# A nanobody against the Stormageddonvirus head-to-tail stopper

The starting design was a 125-residue nanobody that sat against strands of the Stormageddonvirus head-to-tail stopper, mainly through its CDR2 and CDR3 loops. All structures and binding effects here were computed, not measured.

Target sequence: MYIRSCKGHRPPSLTEEIPMNDMMHRPEVSFPLRAIGKGEYEGTKVINGTKVVMNADKSMWAENTWSLHVWTVKADEDGYERYTLIHKSTEWSLKDCRMQAKMIATYEI

Starting nanobody: DVQLVESGGGLVQPGGSLRLSCAASGRGFSEYSVGWFRQAPGKEREFVVAISPGGNTTDAVSLEGRFTISRDNAKNTVYLQINSLRPEDTAVYYCASTRRRYVLGLIDEDVYSYWGQGTLVTVSS

Backbone model:
């Protein structure tokens, strides 16, 4: 008995529920991460009207281990900012953090 | 050096609200960032919300905005307002302080130098 849900990627039959083609052609949104200290990188950008901050930090405990944190920022009427953590992941490298930052900026904001 | 004392914990029904207080002693409290952490029975301590000296705050999206931190520097006190309480909010709540001023680093419990003894919040029907 063959179960379609176990098969690999069959784009036409898997997309009959949701048209994924429009999402795959979204313009890429860069999100530069700049050094702010040893093993510490940060970027800030407004995306679709939302201020976003991302941090990439190298682990002091494990080799080839980085963390990526993503925040959305909302200001109140007094100008104080509330930072809401929306993504936390462990990555193999700074390069992977940069790739993930771009994917989040492009597809998840 | 700063000493911290939490208060306001207790037994509350689901859907209710509580305000926890973190009273501080010591000079220069207005220069400290303050974070709230909680530890439920059998679980690891987790970050709830924090406030920087400048008034900016950080929280986790998993708390759905139900947790609001504020500070009153004239009273050397930080408050945690908890709304729409749920049974999974049952925990010992700790306040902690640090001289680190950057709000995004406040999610890491390892940056905090001073900790209170905790106050128990029990949410039970």
């Amino acid at each position: 008995m063959y179960i379609r849900s176990c098969k690999g990627h069959r784009p036409p039959s898997l997309t009959e529920e949701i048209p994924m083609n429009d999402m795959m052609h979204r313009p890429e949104v860069s999100f530069p991460l700049r050094a702010i200290g040893k093993g510490e990188y940060e970027g800030t950008k407004v995306i679709n009207g939302t201020k976003v901050v991302m941090n990439a930090d190298k682990s002091m405990w494990a080799e080839n281990t980085w963390s990526l944190h993503v925040w959305t920022v909302k200001a109140d009427e007094d100008g104080y900012e509330r930072y809401t953590l929306i993504h936390k992941s462990t990555e193999w490298s700074l390069k992977d953090c940069r790739m993930q930052a771009k994917m989040i900026a492009t597809y998840e904001i | 050096d700063v000493q911290l004392v939490e208060s306001g914990g207790g037994l509350v029904q689901p859907g209710g609200s509580l305000r926890l207080s973190c009273a501080a002693s010591g000079r220069g409290f207005s220069e400290y960032s303050v974070g709230w952490f909680r530890q439920a029975p059998g679980k690891e301590r987790e970050f709830v919300v924090a406030i920087s000296p400048g008034g900016n705050t950080t929280d986790a999206v998993s708390l759905e905005g139900r947790f609001t931190i504020s500070r009153d520097n004239a009273k050397n006190t930080v408050y945690l307002q908890i709304n729409s309480l749920r049974p999974e909010d049952t925990a010992v709540y700790y306040c902690a302080s640090t001289r680190r001023r950057y709000v995004l680093g406040l999610i890491d419990e390892d940056v905090y130098s001073y900790w209170g003894q905790g106050t128990l919040v029990t949410v039970s029907s």

Numbering runs sequentially along each chain rather than following an antibody convention, and all swaps were in the binder.

In CDR2, T57 and D59 paired their backbones with target E81, Y83 and L85, like an added strand, and framework V61 continued the pairing. Binder D59 also formed a salt bridge with target R82. In CDR3, V103, L104 and I107 covered a largely aromatic patch of target V53, H69, W71 and Y83, while Y102 hydrogen-bonded to target E42.

## 1. L104M

The CDR3 swap L104M gave a poorer predicted binder. Leucine had rested against target V53, W71 and Y83, whereas the methionine variant could not be placed reliably. A branched, less flexible side chain may suit this patch better.

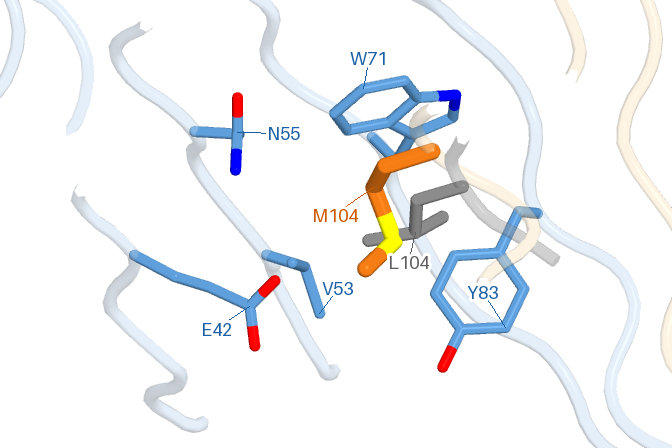
L104M near target V53, W71 and Y83, with the old side chain gray, the new one orange and target residues blue. In every panel, a dashed line is a polar contact in that particular model; the description keeps to bonds found in a majority of the models.

## 2. G55W

In CDR2, G55W was expected to reduce affinity. Glycine had only grazed target Y80, and with tryptophan no dependable pose emerged. The rigid double ring may have been hard to accommodate.

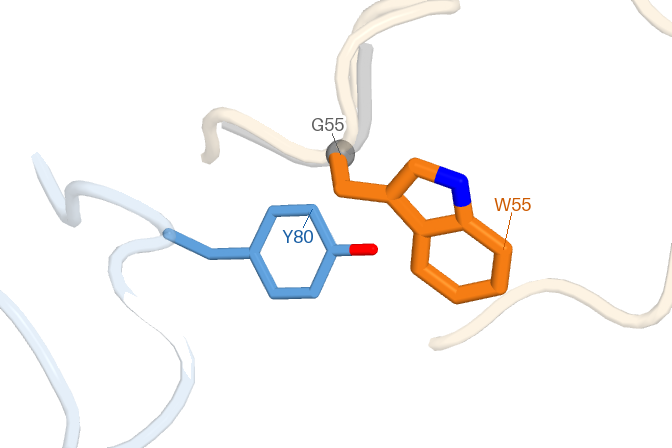
G55W laid onto the earlier design's pose, beside target Y80.

## 3. T58A

The predicted effect of T58A in CDR2 was positive, and this variant became the baseline. Threonine had touched target Y83 and hydrogen-bonded to its backbone; alanine lay against target W71 instead. A small nonpolar group apparently fitted well enough to outweigh the lost bond.

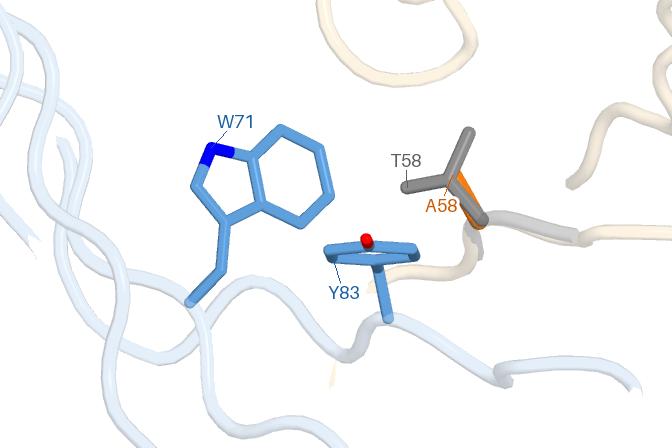
T58A with target W71 and Y83.

## 4. G105Y

G105Y in CDR3 left predicted binding about the same and was not kept. Glycine had made no lasting contact, and tyrosine merely brushed target I36 and E40, probably too lightly to matter.

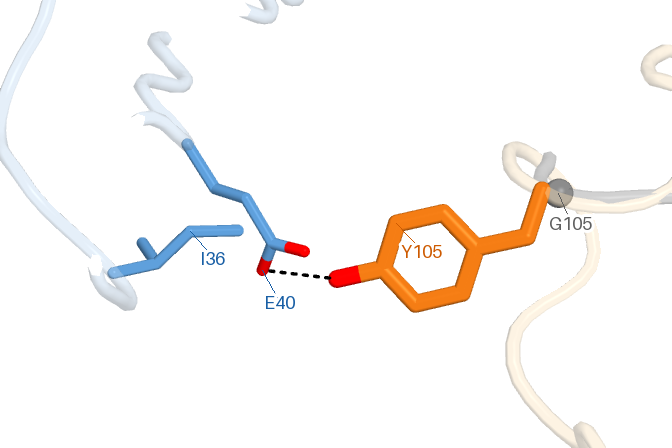
G105Y with target I36 and E40.

## 5. V103N

With V103N, the nanobody was much less likely to bind, by the model. The CDR3 valine had leaned on target Y83, and the variant's placement was uncertain. An amide is costly to withdraw from water, so it may have been a poor partner for that ring.

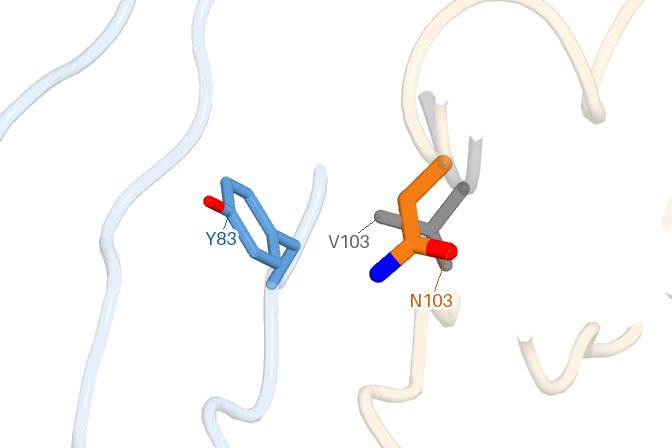
V103N beside target Y83.

## 6. I107W

I107W in CDR3 was expected to hurt. In this baseline, isoleucine only skimmed target H69 and L85, while tryptophan pressed against target H69 and W71. The fuller contact did not explain the loss.

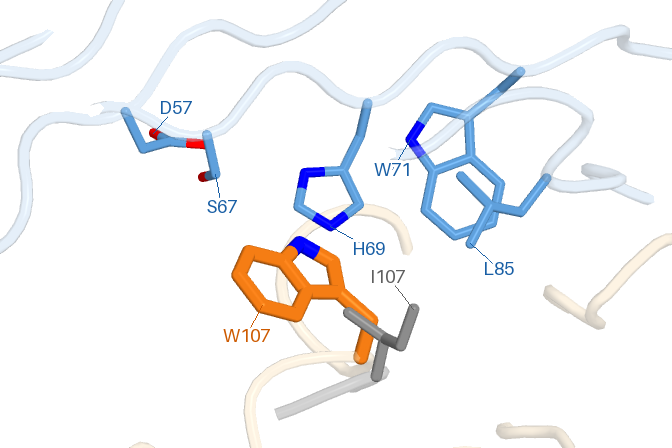
I107W near target H69, W71 and L85.

## 7. N56W, T57I, A58I and Y102R

Together, N56W, T57I, A58I and Y102R made a far poorer predicted binder. The original CDR2 residues had engaged target E81, Y83 and W71, and binder Y102 had bonded to target E42. No reliable complex was obtained, and no single swap could be blamed.

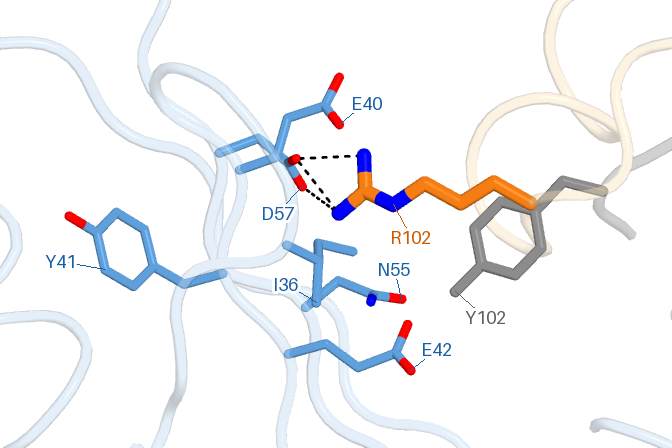
Y102R near target I36, E40 and E42.

## 8. G55R

G55R was expected to enhance affinity and joined T58A in the baseline. Arginine lay against target Y80, which glycine had hardly reached. Since tryptophan had hurt here, the gain may reflect a long side chain flexible enough to settle along the ring.

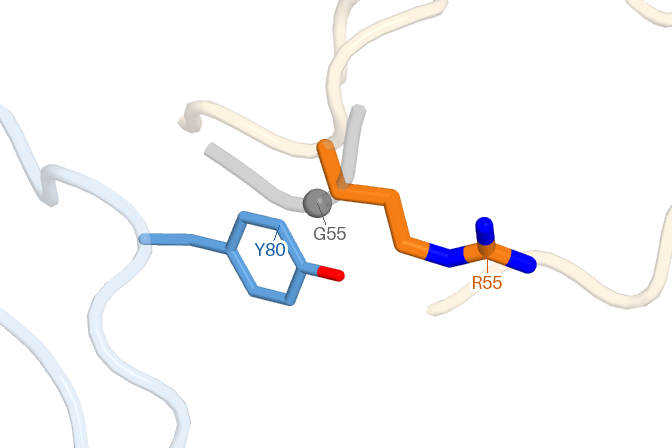
G55R beside target Y80.

## 9. N56S, T57Q, L104M and I107F

Combining N56S, T57Q, L104M and I107F had a negative predicted effect. Serine lost asparagine's hydrogen bond to the backbone of target E81, while glutamine kept the strand pairing and added a bond to target R82. Methionine and phenylalanine retained most of their predecessors' partners, but binder Y102 lost its packing against target I36 and E42. The individual contributions could not be separated.

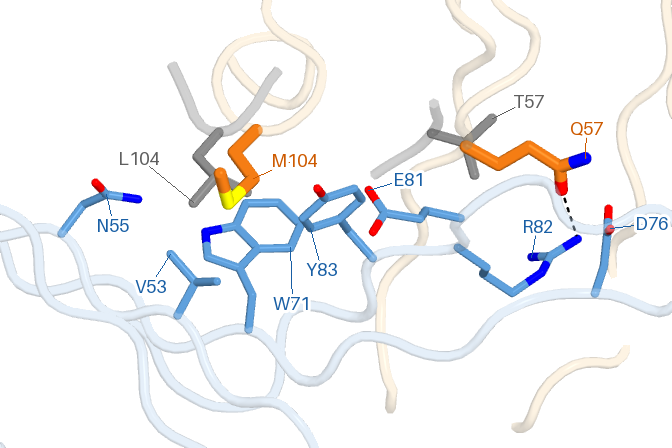
L104M and T57Q with target V53, W71, E81, R82 and Y83.

## 10. I107F

Alone, I107F was expected to reduce affinity sharply. Phenylalanine met target H69 and W71, as isoleucine did in this baseline, and binder Y102 slipped away from target I36. These modest changes did not account for so large a loss, though a flat ring may fit the site poorly.

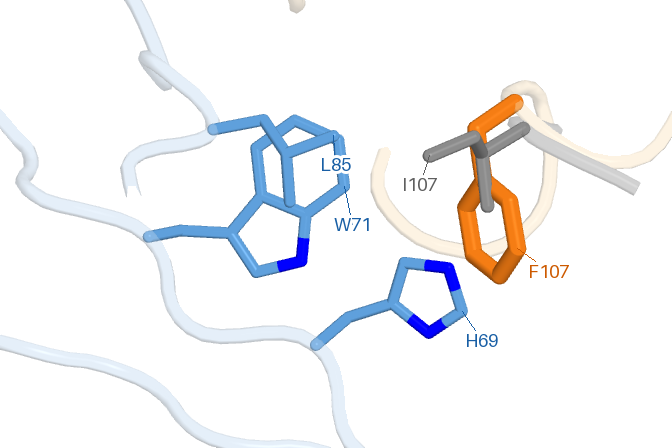
I107F near target H69, W71 and L85.

## 11. A58G

A58G made binding less likely, by the model. Alanine's methyl group had sat against target W71; glycine scarcely touched target W71 or Y83, and binder Y102 lost its packing with target I36. The methyl probably filled useful space, and glycine may also have loosened the paired strand.

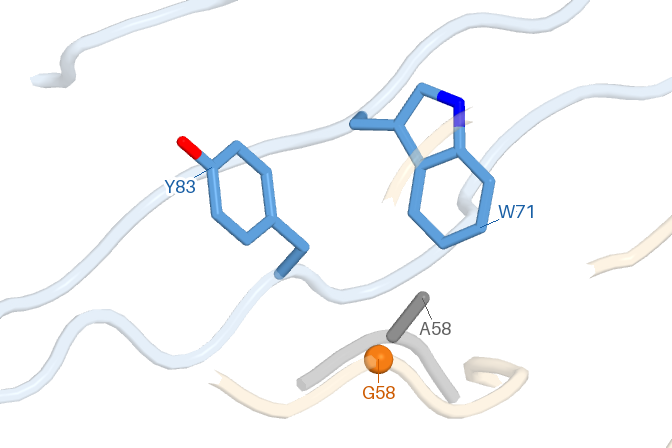
A58G with target W71 and Y83.

## 12. I107H

The predicted effect of I107H was strongly negative. Histidine kept isoleucine's contacts with target H69 and W71 and even hydrogen-bonded to the former, while binder Y102 lost contact with target I36. Every ring tried here had hurt, the largest least, which suggested a problem of shape more than size.

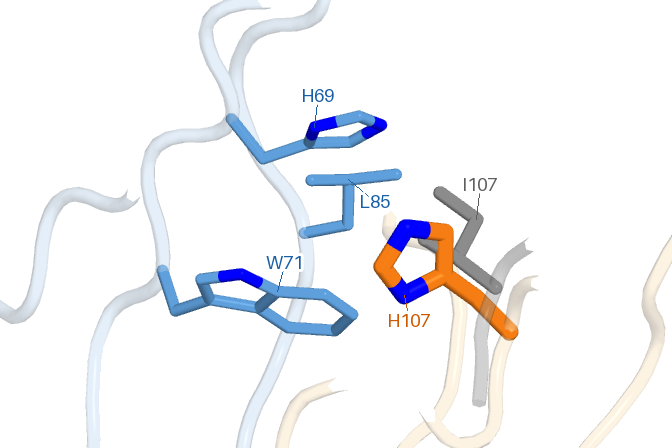
I107H near target H69, W71 and L85.

## 13. N56E

N56E in CDR2 produced a poorer predicted binder. Asparagine had nestled against target E81 and bonded to its backbone. Glutamate instead brought a negative charge close to that acidic residue, probably causing repulsion. Binder Y102 also lost packing with target I36 and E42.

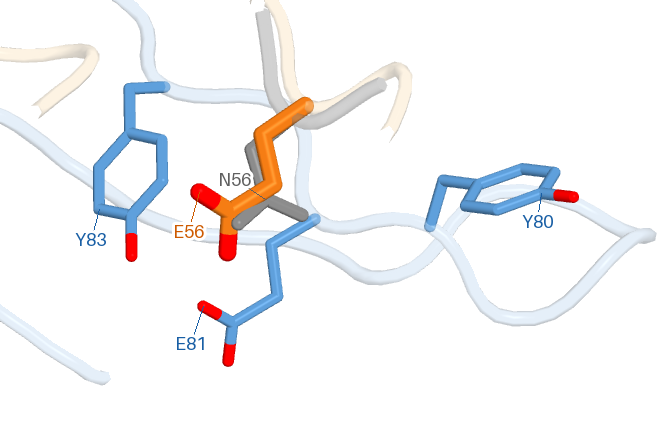
N56E with target Y80, E81 and Y83.

## 14. R100L

In CDR3, R100L was expected to hurt considerably. The baseline arginine formed a salt bridge with target E40, whereas leucine found no stable partner. Binder Y102 traded its packing against target I36 and E42 for a hydrogen bond to target N55. The charge pair may have helped position the loop.

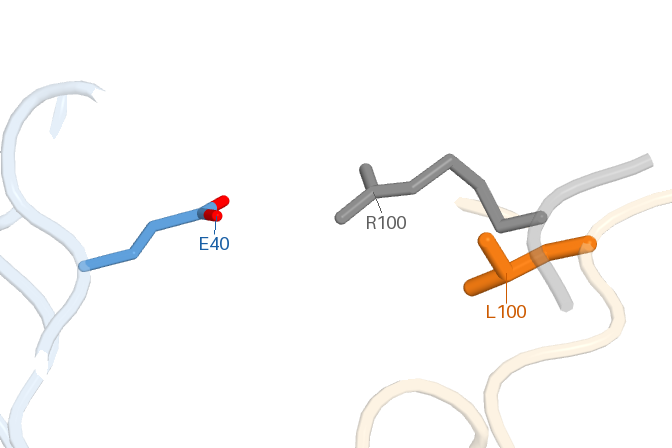
R100L beside target E40.

## 15. N56M

By the model, the N56M variant was less likely to bind. Methionine lay against target Y83, giving up asparagine's packing and hydrogen bond at target E81. Because an uncharged replacement also hurt, asparagine's own contacts probably mattered.

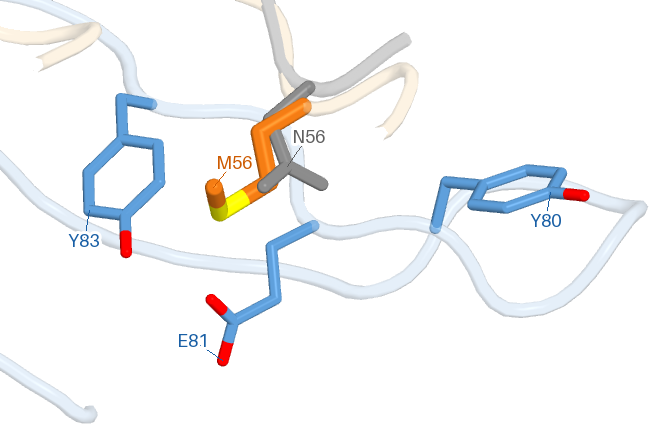
N56M with target Y80, E81 and Y83.

## 16. G54L, T57R, D59Y and L104F

The set G54L, T57R, D59Y and L104F was expected to reduce affinity greatly. Leucine, like glycine, only grazed target Y80, and F104 kept the partners of binder L104. The new arginine formed salt bridges with target D76 and D78 but approached the positive target R82. Tyrosine still contacted that residue, but lost aspartate's salt bridge to it and the hydrogen bond to target T84.

Backbone pairing survived, so a poorer charge balance around target R82 was a plausible cause, though no variant isolated it.

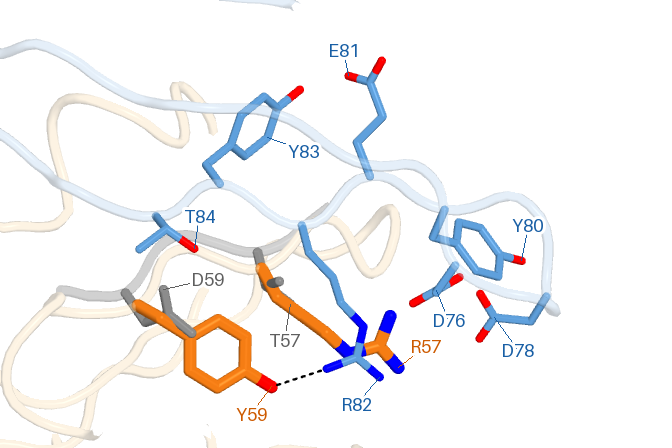
D59Y and T57R with target D76, D78, R82 and T84.

## 17. S33N, V103I, G105Y and S113D

Together, S33N, V103I, G105Y and S113D made a better predicted binder, and all four entered the baseline. Isoleucine preserved valine's nonpolar contact with target Y83. Tyrosine, where glycine had lacked a partner, now lay against target D57 and hydrogen-bonded to it. Binder positions 33 in CDR1 and 113 in CDR3 made no lasting contact before or after.

The gain came despite lost packing of binder V61 with target T84 and binder Y102 with target I36, so the latter contact was apparently dispensable. G105Y alone had been neutral on an earlier baseline, and the credit belonged to the combination.

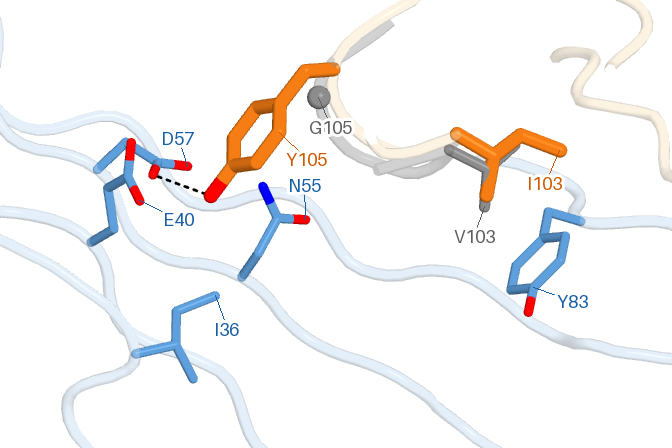
G105Y and V103I with target D57 and Y83.

## 18. A58M

A58M had a negative predicted effect. Methionine kept alanine's contact with target W71 and also reached target Y83. The contacts alone did not explain the loss, but a long side chain may have crowded the space beside these rings.

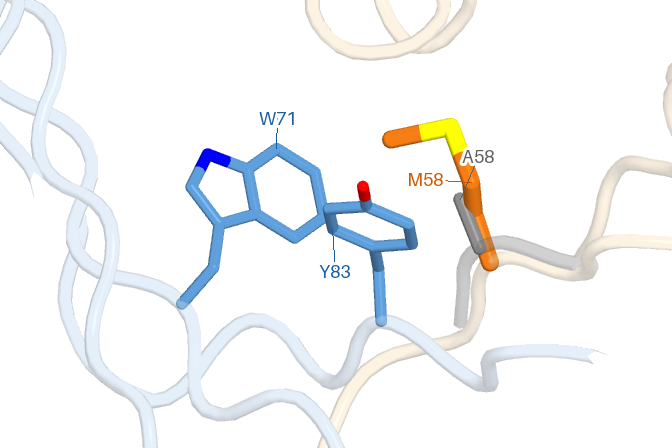
A58M with target W71 and Y83.

## The resulting design

Variant 17 was the best overall, carrying S33N, G55R, T58A, V103I, G105Y and S113D. It was a far better predicted binder than the start, with a confidently modelled interface.

Final nanobody: DVQLVESGGGLVQPGGSLRLSCAASGRGFSEYNVGWFRQAPGKEREFVVAISPGRNTADAVSLEGRFTISRDNAKNTVYLQINSLRPEDTAVYYCASTRRRYILYLIDEDVYDYWGQGTLVTVSS

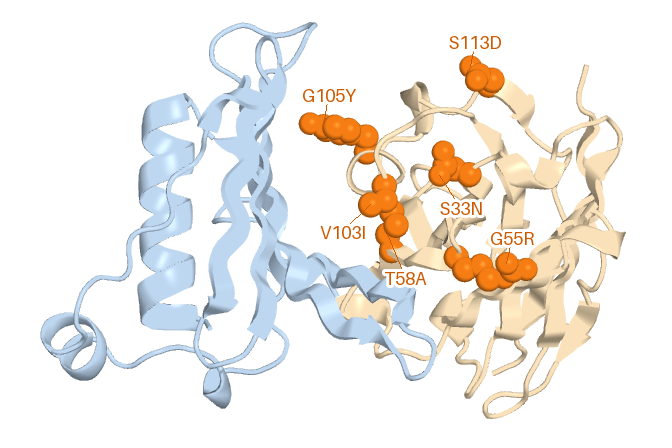
The whole final complex, with the target pale blue, the binder pale orange and side chains that differ from the start as orange spheres.

## What this target wants from a binder

The predictions favored a CDR2 paired with the target strand from E81 to L85, through the backbones of binder residues 57, 59 and 61. Along the binder's side, they favored a flexible arginine at 55 against target Y80, asparagine at 56 bonding to target E81, and alanine at 58 against target W71. Binder D59 remained opposite target R82, although it was never changed alone.

In CDR3, they favored branched aliphatic side chains at 103, 104 and 107 over the target's aromatic patch, and arginine at 100, which could reach target E40. The best design also used binder Y102 and Y105 to hydrogen-bond to target E42 and D57, respectively.

The binder choices to avoid, by the model, were rings at 107, asparagine at 103, leucine at 100, methionine at 104, tryptophan at 55, glutamate or methionine at 56, and glycine or bulkier replacements for alanine at 58. Extra contacts alone did not reliably improve predicted binding.